Student: The target is a DUF6894 domain-containing protein from Methylobacterium, with the sequence: MPRYYFDVQNGDMVCDDRGTECPDLNGVKRHMKELIASLIWNTIQSHRDQLVCRILVRDQNGNVIYMSAVSYNGAWVDFSTRAA

The starting minibinder is: DLIVRGRFFVITITRQFQGKPAKTVNKVAVEPDKDGKPDKVTIIKQKPGDPAADLETITWKEFMDLFD

Computed backbone of the complex, before any changes:
Amino acid sequence: MPRYYFDVQNGDMVCDDRGTECPDLNGVKRHMKELIASLIWNTIQSHRDQLVCRILVRDQNGNVIYMSAVSYNGAWVDFSTRAA
Amino acid sequence: DLIVRGRFFVITITRQFQGKPAKTVNKVAVEPDKDGKPDKVTIIKQKPGDPAADLETITWKEFMDLFD
Repeated sequence: MPRYYFDVQNGDMVCDDRGTECPDLNGVKRHMKELIASLIWNTIQSHRDQLVCRILVRDQNGNVIYMSAVSYNGAWVDFSTRAA
Repeated sequence: DLIVRGRFFVITITRQFQGKPAKTVNKVAVEPDKDGKPDKVTIIKQKPGDPAADLETITWKEFMDLFD
């Protein structure tokens, strides 16, 4: 089963040395979704108001075959709603 | 008439996969369950030209599925 490496670049680069076995591109996308969800939740729990990063997927030859960018910004916002 | 709902801390999340248009989910509030895990997500929707916002509540799982 092919192995892919999910590097996270957020100012600093954190290289994935273990990798994850994925049977196909859909498997890569599923793992990407899980990684993104974890990054977002960790940022929210840390009370940070900004996260900007890239996730680069490398194959076993070191080629970047897929990429995702994530941007998170928190702000205080005022709202009005209709009476229902 | 409009009812002022007050101030919320909300987030904007944009995800872009290579070769696909970016997907953005705006103005969400996330509430944890009793165990500290993400649970309730409130999405704040505003239409152009309409000063009133609509609130929609979904689960964390449903929220993450919006990024597919």

Tutor: All the structures and binding changes we discuss are predictions, not measurements.

Student: What does M64Y do in the binder?

Tutor: It is disfavored by the calculation, so the starting design remains the running best. Met64, in the binder's helix, rests against target Lys33 and Ala37. A rigid aromatic ring may fit there less easily than flexible methionine, but the mutant complex is too uncertain to say where tyrosine would sit.

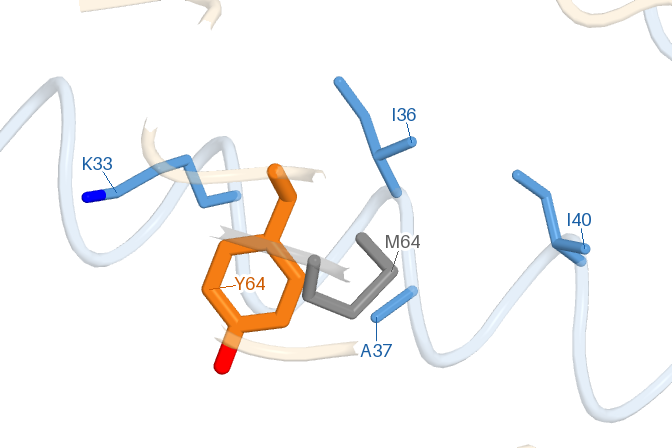
M64Y is shown with the old side chain in gray, the new one in orange, and target Lys33, Ile36, Ala37 and Ile40 in blue. Each close-up shows one of several predicted models, with close polar atoms joined by dashes; only those that persist from model to model count as bonds in the text.

Student: How about F9R?

Tutor: Predicted binding is stronger, and this design becomes the running best. Phe9, in the binder's first strand, lies over target Gly74, Ala75 and Trp76. Arginine keeps those contacts and adds a salt bridge to target Asp49. Elsewhere, binder Gln18 gains a hydrogen bond to the backbone of target Met67, and binder Met64 reaches target Ile40. A long side chain with a polar end may suit this site, though that doesn't establish a need for charge.

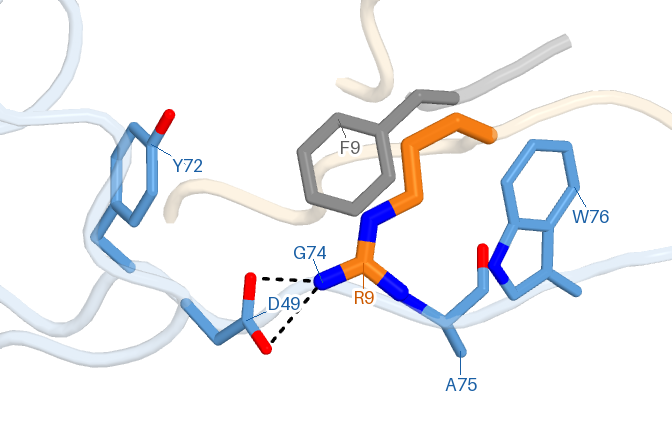
F9R is shown with target Asp49, Tyr72, Gly74, Ala75 and Trp76.

Student: What happens with K45V?

Tutor: Predicted binding is reduced, so Lys45 stays. Neither side chain at this position in the binder's third strand makes a lasting contact with the target. Other contacts shift: binder Arg5 replaces Arg7 in a salt bridge with target Asp78, and binder Asp54 pairs with target Arg82, while binder Phe17 and Gln18 lose their packing against target Met32 and Tyr66, respectively. The effect appears to be indirect.

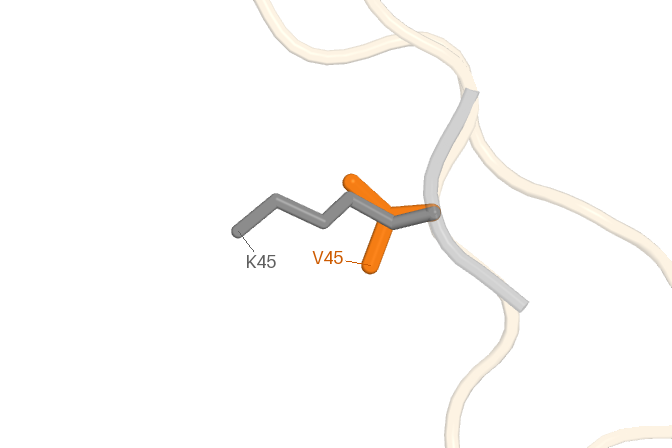
K45V is shown, with no target residue near enough to draw.

Student: And G6S?

Tutor: Predicted binding is essentially unchanged, and the running best keeps glycine. Both residues hydrogen-bond from the first strand's backbone to the backbone of target Phe79, an interaction that needs no side chain. Binder Gln46 also comes against Phe79, without evident benefit.

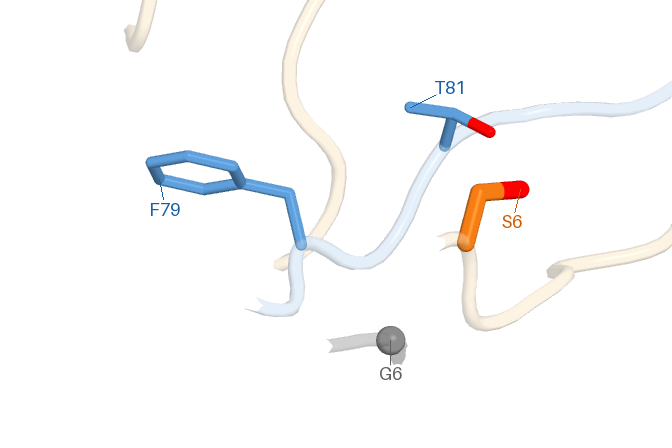
G6S appears beside target Phe79 and Thr81.

Student: What comes of L2E/R15V?

Tutor: Predicted binding is much stronger, and both mutations join F9R in the running best. In the binder's opening loop, Glu2 keeps leucine's backbone hydrogen bond to target Ala83 but gives up its packing there. In the first strand, Val15 touches target Ile36, as arginine does. Binder Met64 gains contact with target Lys33, while binder Gln16 loses a hydrogen bond to target Ser68 and binder Phe17 leaves target Tyr66.

Valine favors strands and is a natural nonpolar partner for isoleucine, which could help. Because the mutations come together, though, neither can take the credit.

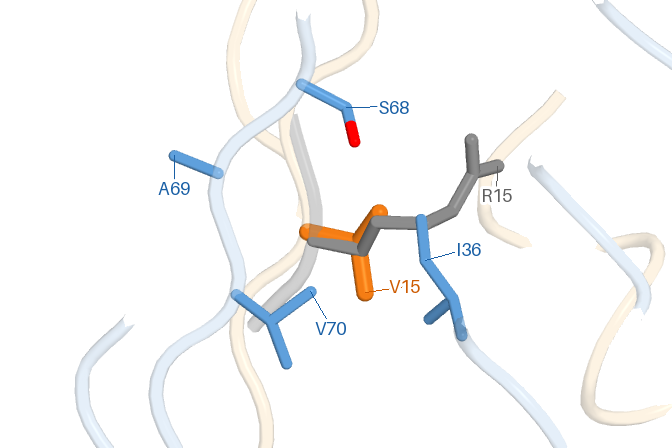
R15V is shown with target Ile36, Ser68, Ala69 and Val70.

Student: How does Q18V fare?

Tutor: The calculation disfavors it, and Gln18 is retained. In the loop just after the first strand, either residue lies against target Tyr66 and Met67 and pairs with the Met67 backbone. Glutamine also hydrogen-bonds to that backbone through its side chain, which valine cannot do. That loss plausibly explains the result, even though binder Phe17 regains contact with Tyr66.

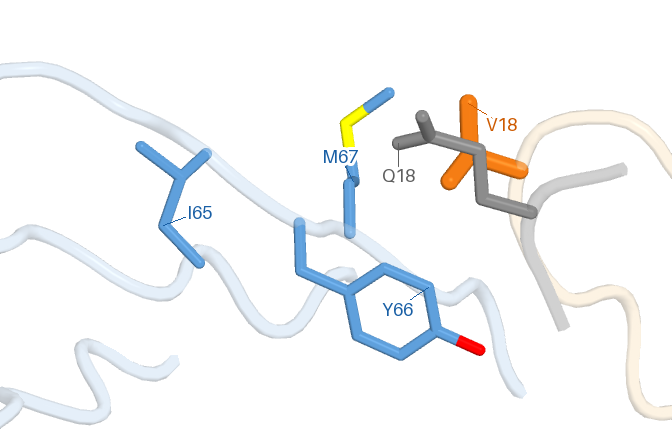
Q18V appears with target Ile65, Tyr66 and Met67.

Student: What about R9V?

Tutor: Predicted binding is much weaker, so Arg9 stays. Valine still touches target Trp76, but loses the salt bridge to target Asp49 and the contact with target Gly74. Binder Ala53 also parts from target Phe79. Charge, length and shape all change at once, so this design alone cannot tell us which matters.

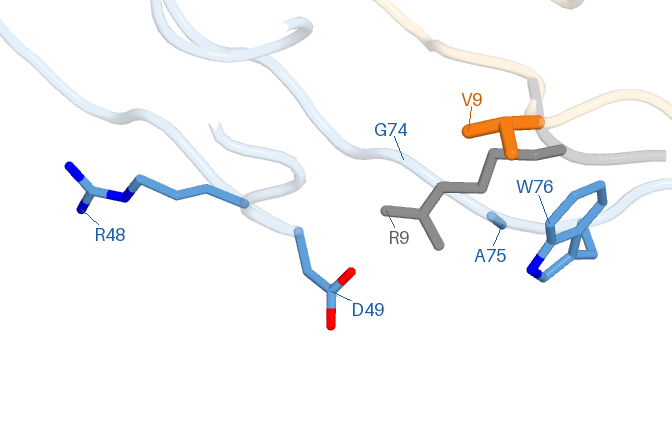
R9V is shown with target Arg48, Asp49, Gly74, Ala75 and Trp76.

Student: And R9I?

Tutor: It too is strongly disfavored by the calculation and is dropped. Like valine, isoleucine keeps target Trp76 and loses Asp49 and Gly74, although here binder Phe17 gains target Tyr66. Both side chains are nonpolar and branch right beside the backbone, a combination that may suit this spot poorly despite their general liking for strands.

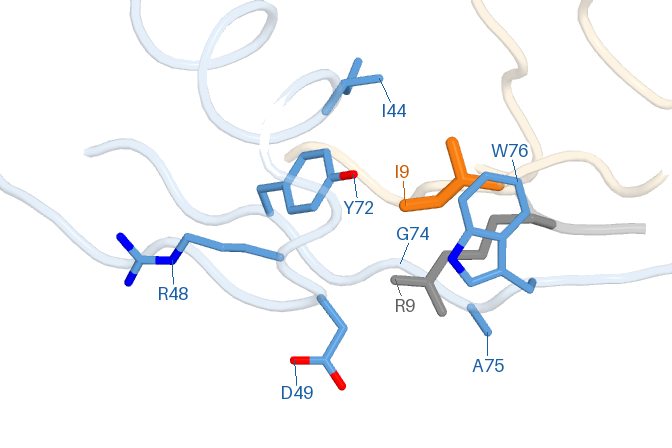
R9I appears with target residues including Asp49, Tyr72, Gly74 and Trp76.

Student: What does P38E give?

Tutor: A large reduction in predicted binding, so the running best stands. Pro38, in a binder loop, sits against Trp41 on the target's helix. Glutamate only grazes that tryptophan, and binder Val30 and Pro32 lose contact with it too. Proline's ring makes a good nonpolar partner for an aromatic face and restrains the loop, and a flexible, charged residue probably does neither job.

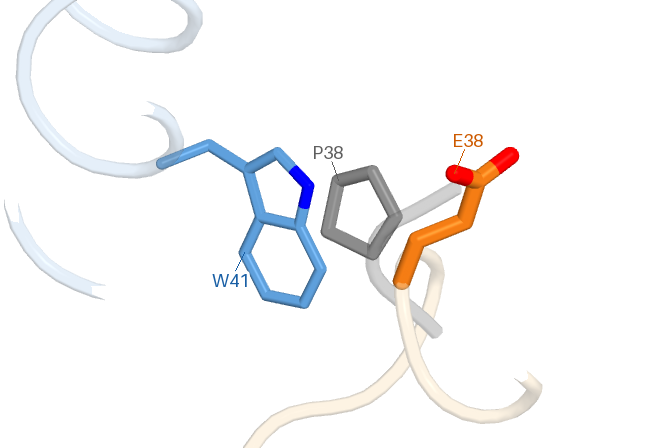
P38E is shown beside target Trp41.

Student: How does P38F compare with the running best?

Tutor: Predicted binding is far weaker, and proline stays. Phenylalanine does contact target Trp41, but binder Val30 loses its contact with that residue and binder Gly36 loses its hydrogen bond to it. As with glutamate, binder Arg9 also leaves target Gly74. Being nonpolar seems insufficient here: proline's compact shape may let its neighbors gather around the tryptophan.

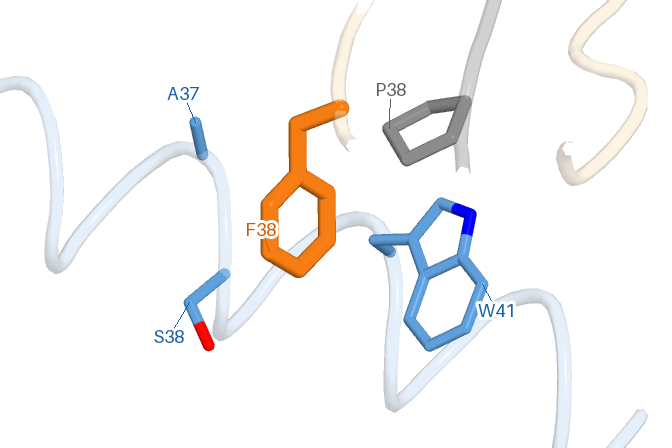
P38F appears with target Ala37, Ser38 and Trp41.

Student: What is the result for G36Y?

Tutor: Predicted binding is reduced, so it isn't carried forward. Gly36, in the same loop, hydrogen-bonds through its backbone to target Trp41. Tyrosine loses that bond and hardly reaches the tryptophan, although binder Lys37 now touches it. Glycine may permit a backbone turn that is harder for tyrosine to adopt.

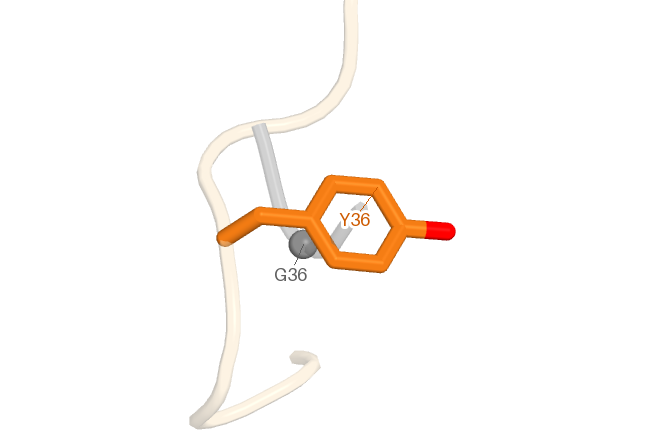
G36Y is shown, with no target residue close enough to include.

Student: What about T59K?

Tutor: Predicted binding is improved, and T59K enters the running best. Neither residue, in the binder's fourth strand, contacts the target consistently. Elsewhere, binder Asp1 gains packing and a salt bridge with target Arg82, and binder Arg5 settles against target Asp78. Meanwhile binder Ile11 leaves target Ile44, binder Trp60 leaves target Ile40, and the Gly36 hydrogen bond disappears, so that bond is apparently dispensable. These mixed shifts don't clearly explain the gain.

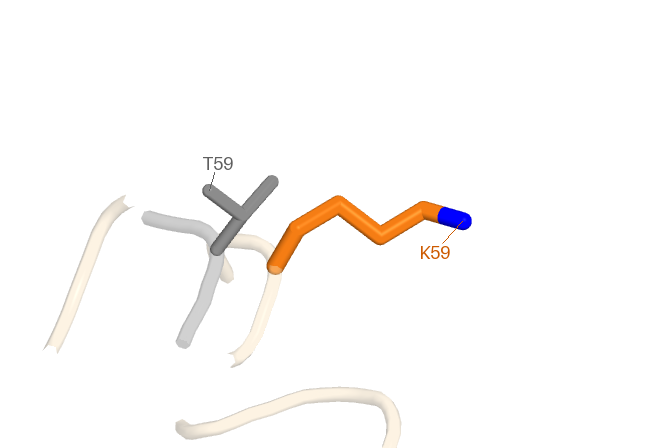
T59K is shown, with no target residue within drawing range.

Student: How does D1S do?

Tutor: Predicted binding stays about level, and Asp1 is kept. Serine at the binder's N-terminus gives up the packing and salt bridge with target Arg82, merely brushing that residue and Ala83. An ion pair between chain ends may be too mobile and exposed to water to contribute much.

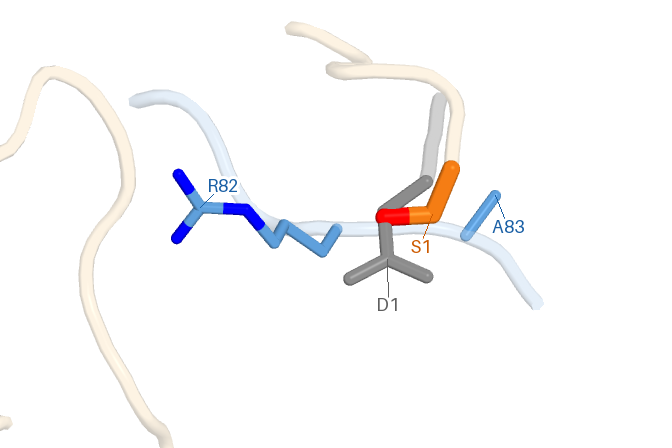
D1S appears beside target Arg82 and Ala83.

Student: And R9Y?

Tutor: The calculation has no clear preference, so Arg9 remains. Tyrosine covers target Gly74, Ala75 and Trp76 as arginine does, but forms no salt bridge to target Asp49. Losing that bridge is therefore unlikely to be the whole explanation for the valine and isoleucine results.

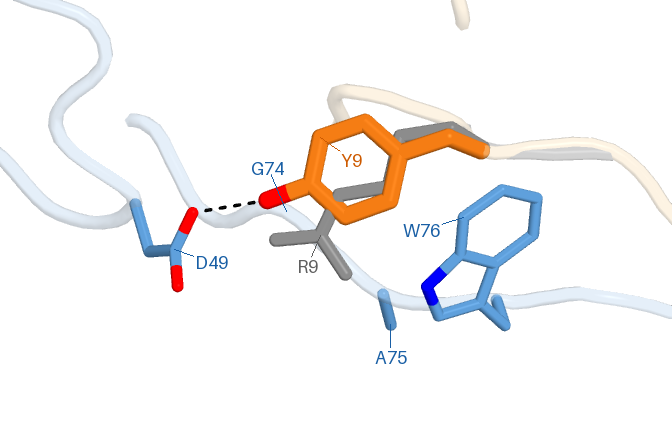
R9Y is shown with target Asp49, Gly74, Ala75 and Trp76.

Student: What happens with F17V?

Tutor: Predicted binding is weaker, and the running best keeps Phe17. From the end of the first strand, its ring reaches Met32 and Ile36 on the target's helix. Valine touches target Tyr66 instead, and is probably too short to cover that nonpolar patch.

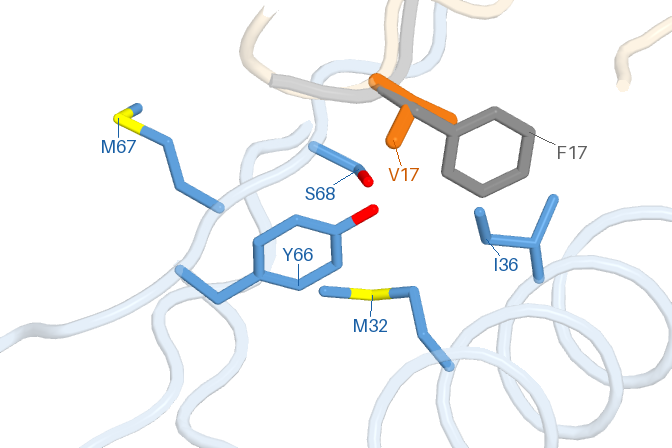
F17V appears with target Met32, Ile36, Tyr66, Met67 and Ser68.

Student: What does R9Q do?

Tutor: Predicted binding is about the same, and arginine is retained. Glutamine keeps contact with target Trp76 but loses Asp49, Gly74 and Ala75. Valine and isoleucine also keep only Trp76 yet fare far worse, so contacts alone don't explain the difference. Arginine, tyrosine and glutamine all have a polar end and no branch beside the backbone, while phenylalanine lacks the polar end. That pattern is only an inference, especially as the running best differs between these comparisons.

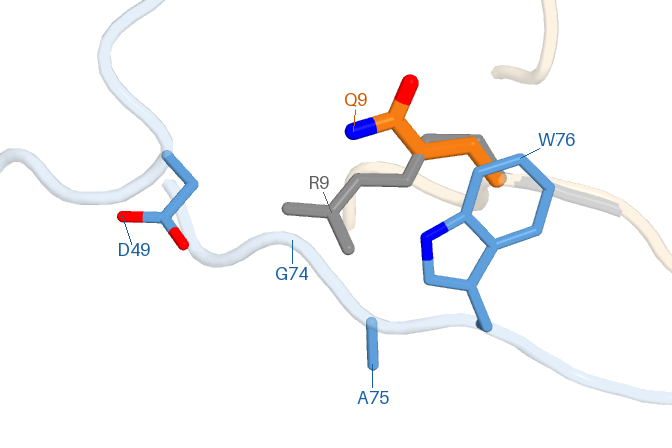
R9Q is shown with target Asp49, Gly74, Ala75 and Trp76.

Student: Which design is best overall?

Tutor: The one carrying L2E/F9R/R15V/T59K. Its predicted binding is much stronger than the starting design's, and its interface is modelled with confidence. Its sequence is: DEIVRGRFRVITITVQFQGKPAKTVNKVAVEPDKDGKPDKVTIIKQKPGDPAADLETIKWKEFMDLFD

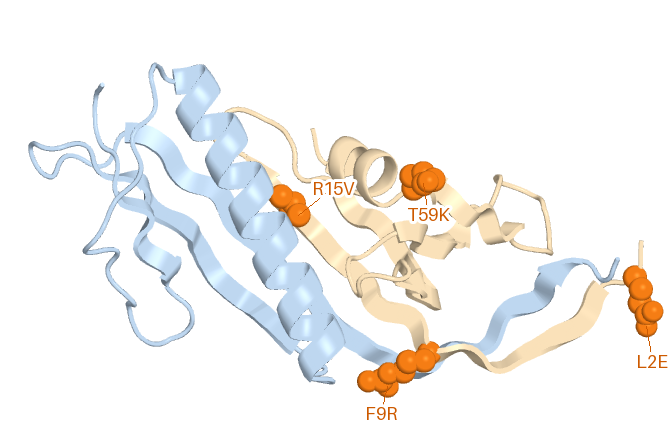
The whole final complex shows the target in pale blue and the binder in pale orange, with the L2E/F9R/R15V/T59K side chains as orange spheres.

Student: So what does this target want from a binder?

Tutor: The predictions favor a long binder strand whose backbone, with its flanking loop residues, pairs with the target from Met67 to Ala83. Along it, nonpolar side chains meet the target's helix: binder Ile13 against Ile40, Val15 against Ile36, and the large Phe17 against Met32 and Ile36. Val15 is supported only in combination with Glu2. At binder position 9, they favor a long side chain with a polar end, with arginine, tyrosine and glutamine about equal. At position 18, they favor glutamine, whose amide reaches the target's backbone.

Beyond the strand, they favor compact Pro38 and flexible Gly36 in the binder loop by target Trp41, and methionine over tyrosine at position 64, against target Lys33, Ile36 and Ala37. Binder Trp60 also lies on that helix, and binder Asp65 and Asp68 pair with target Lys33, though no mutation tests them. Lysine is preferred to valine at binder position 45 and to threonine at 59, for unclear reasons.

Above all, the predictions argue against valine or isoleucine at binder position 9 and glutamate or phenylalanine at 38, and less strongly against valine at 17 or 18 and tyrosine at 36 or 64.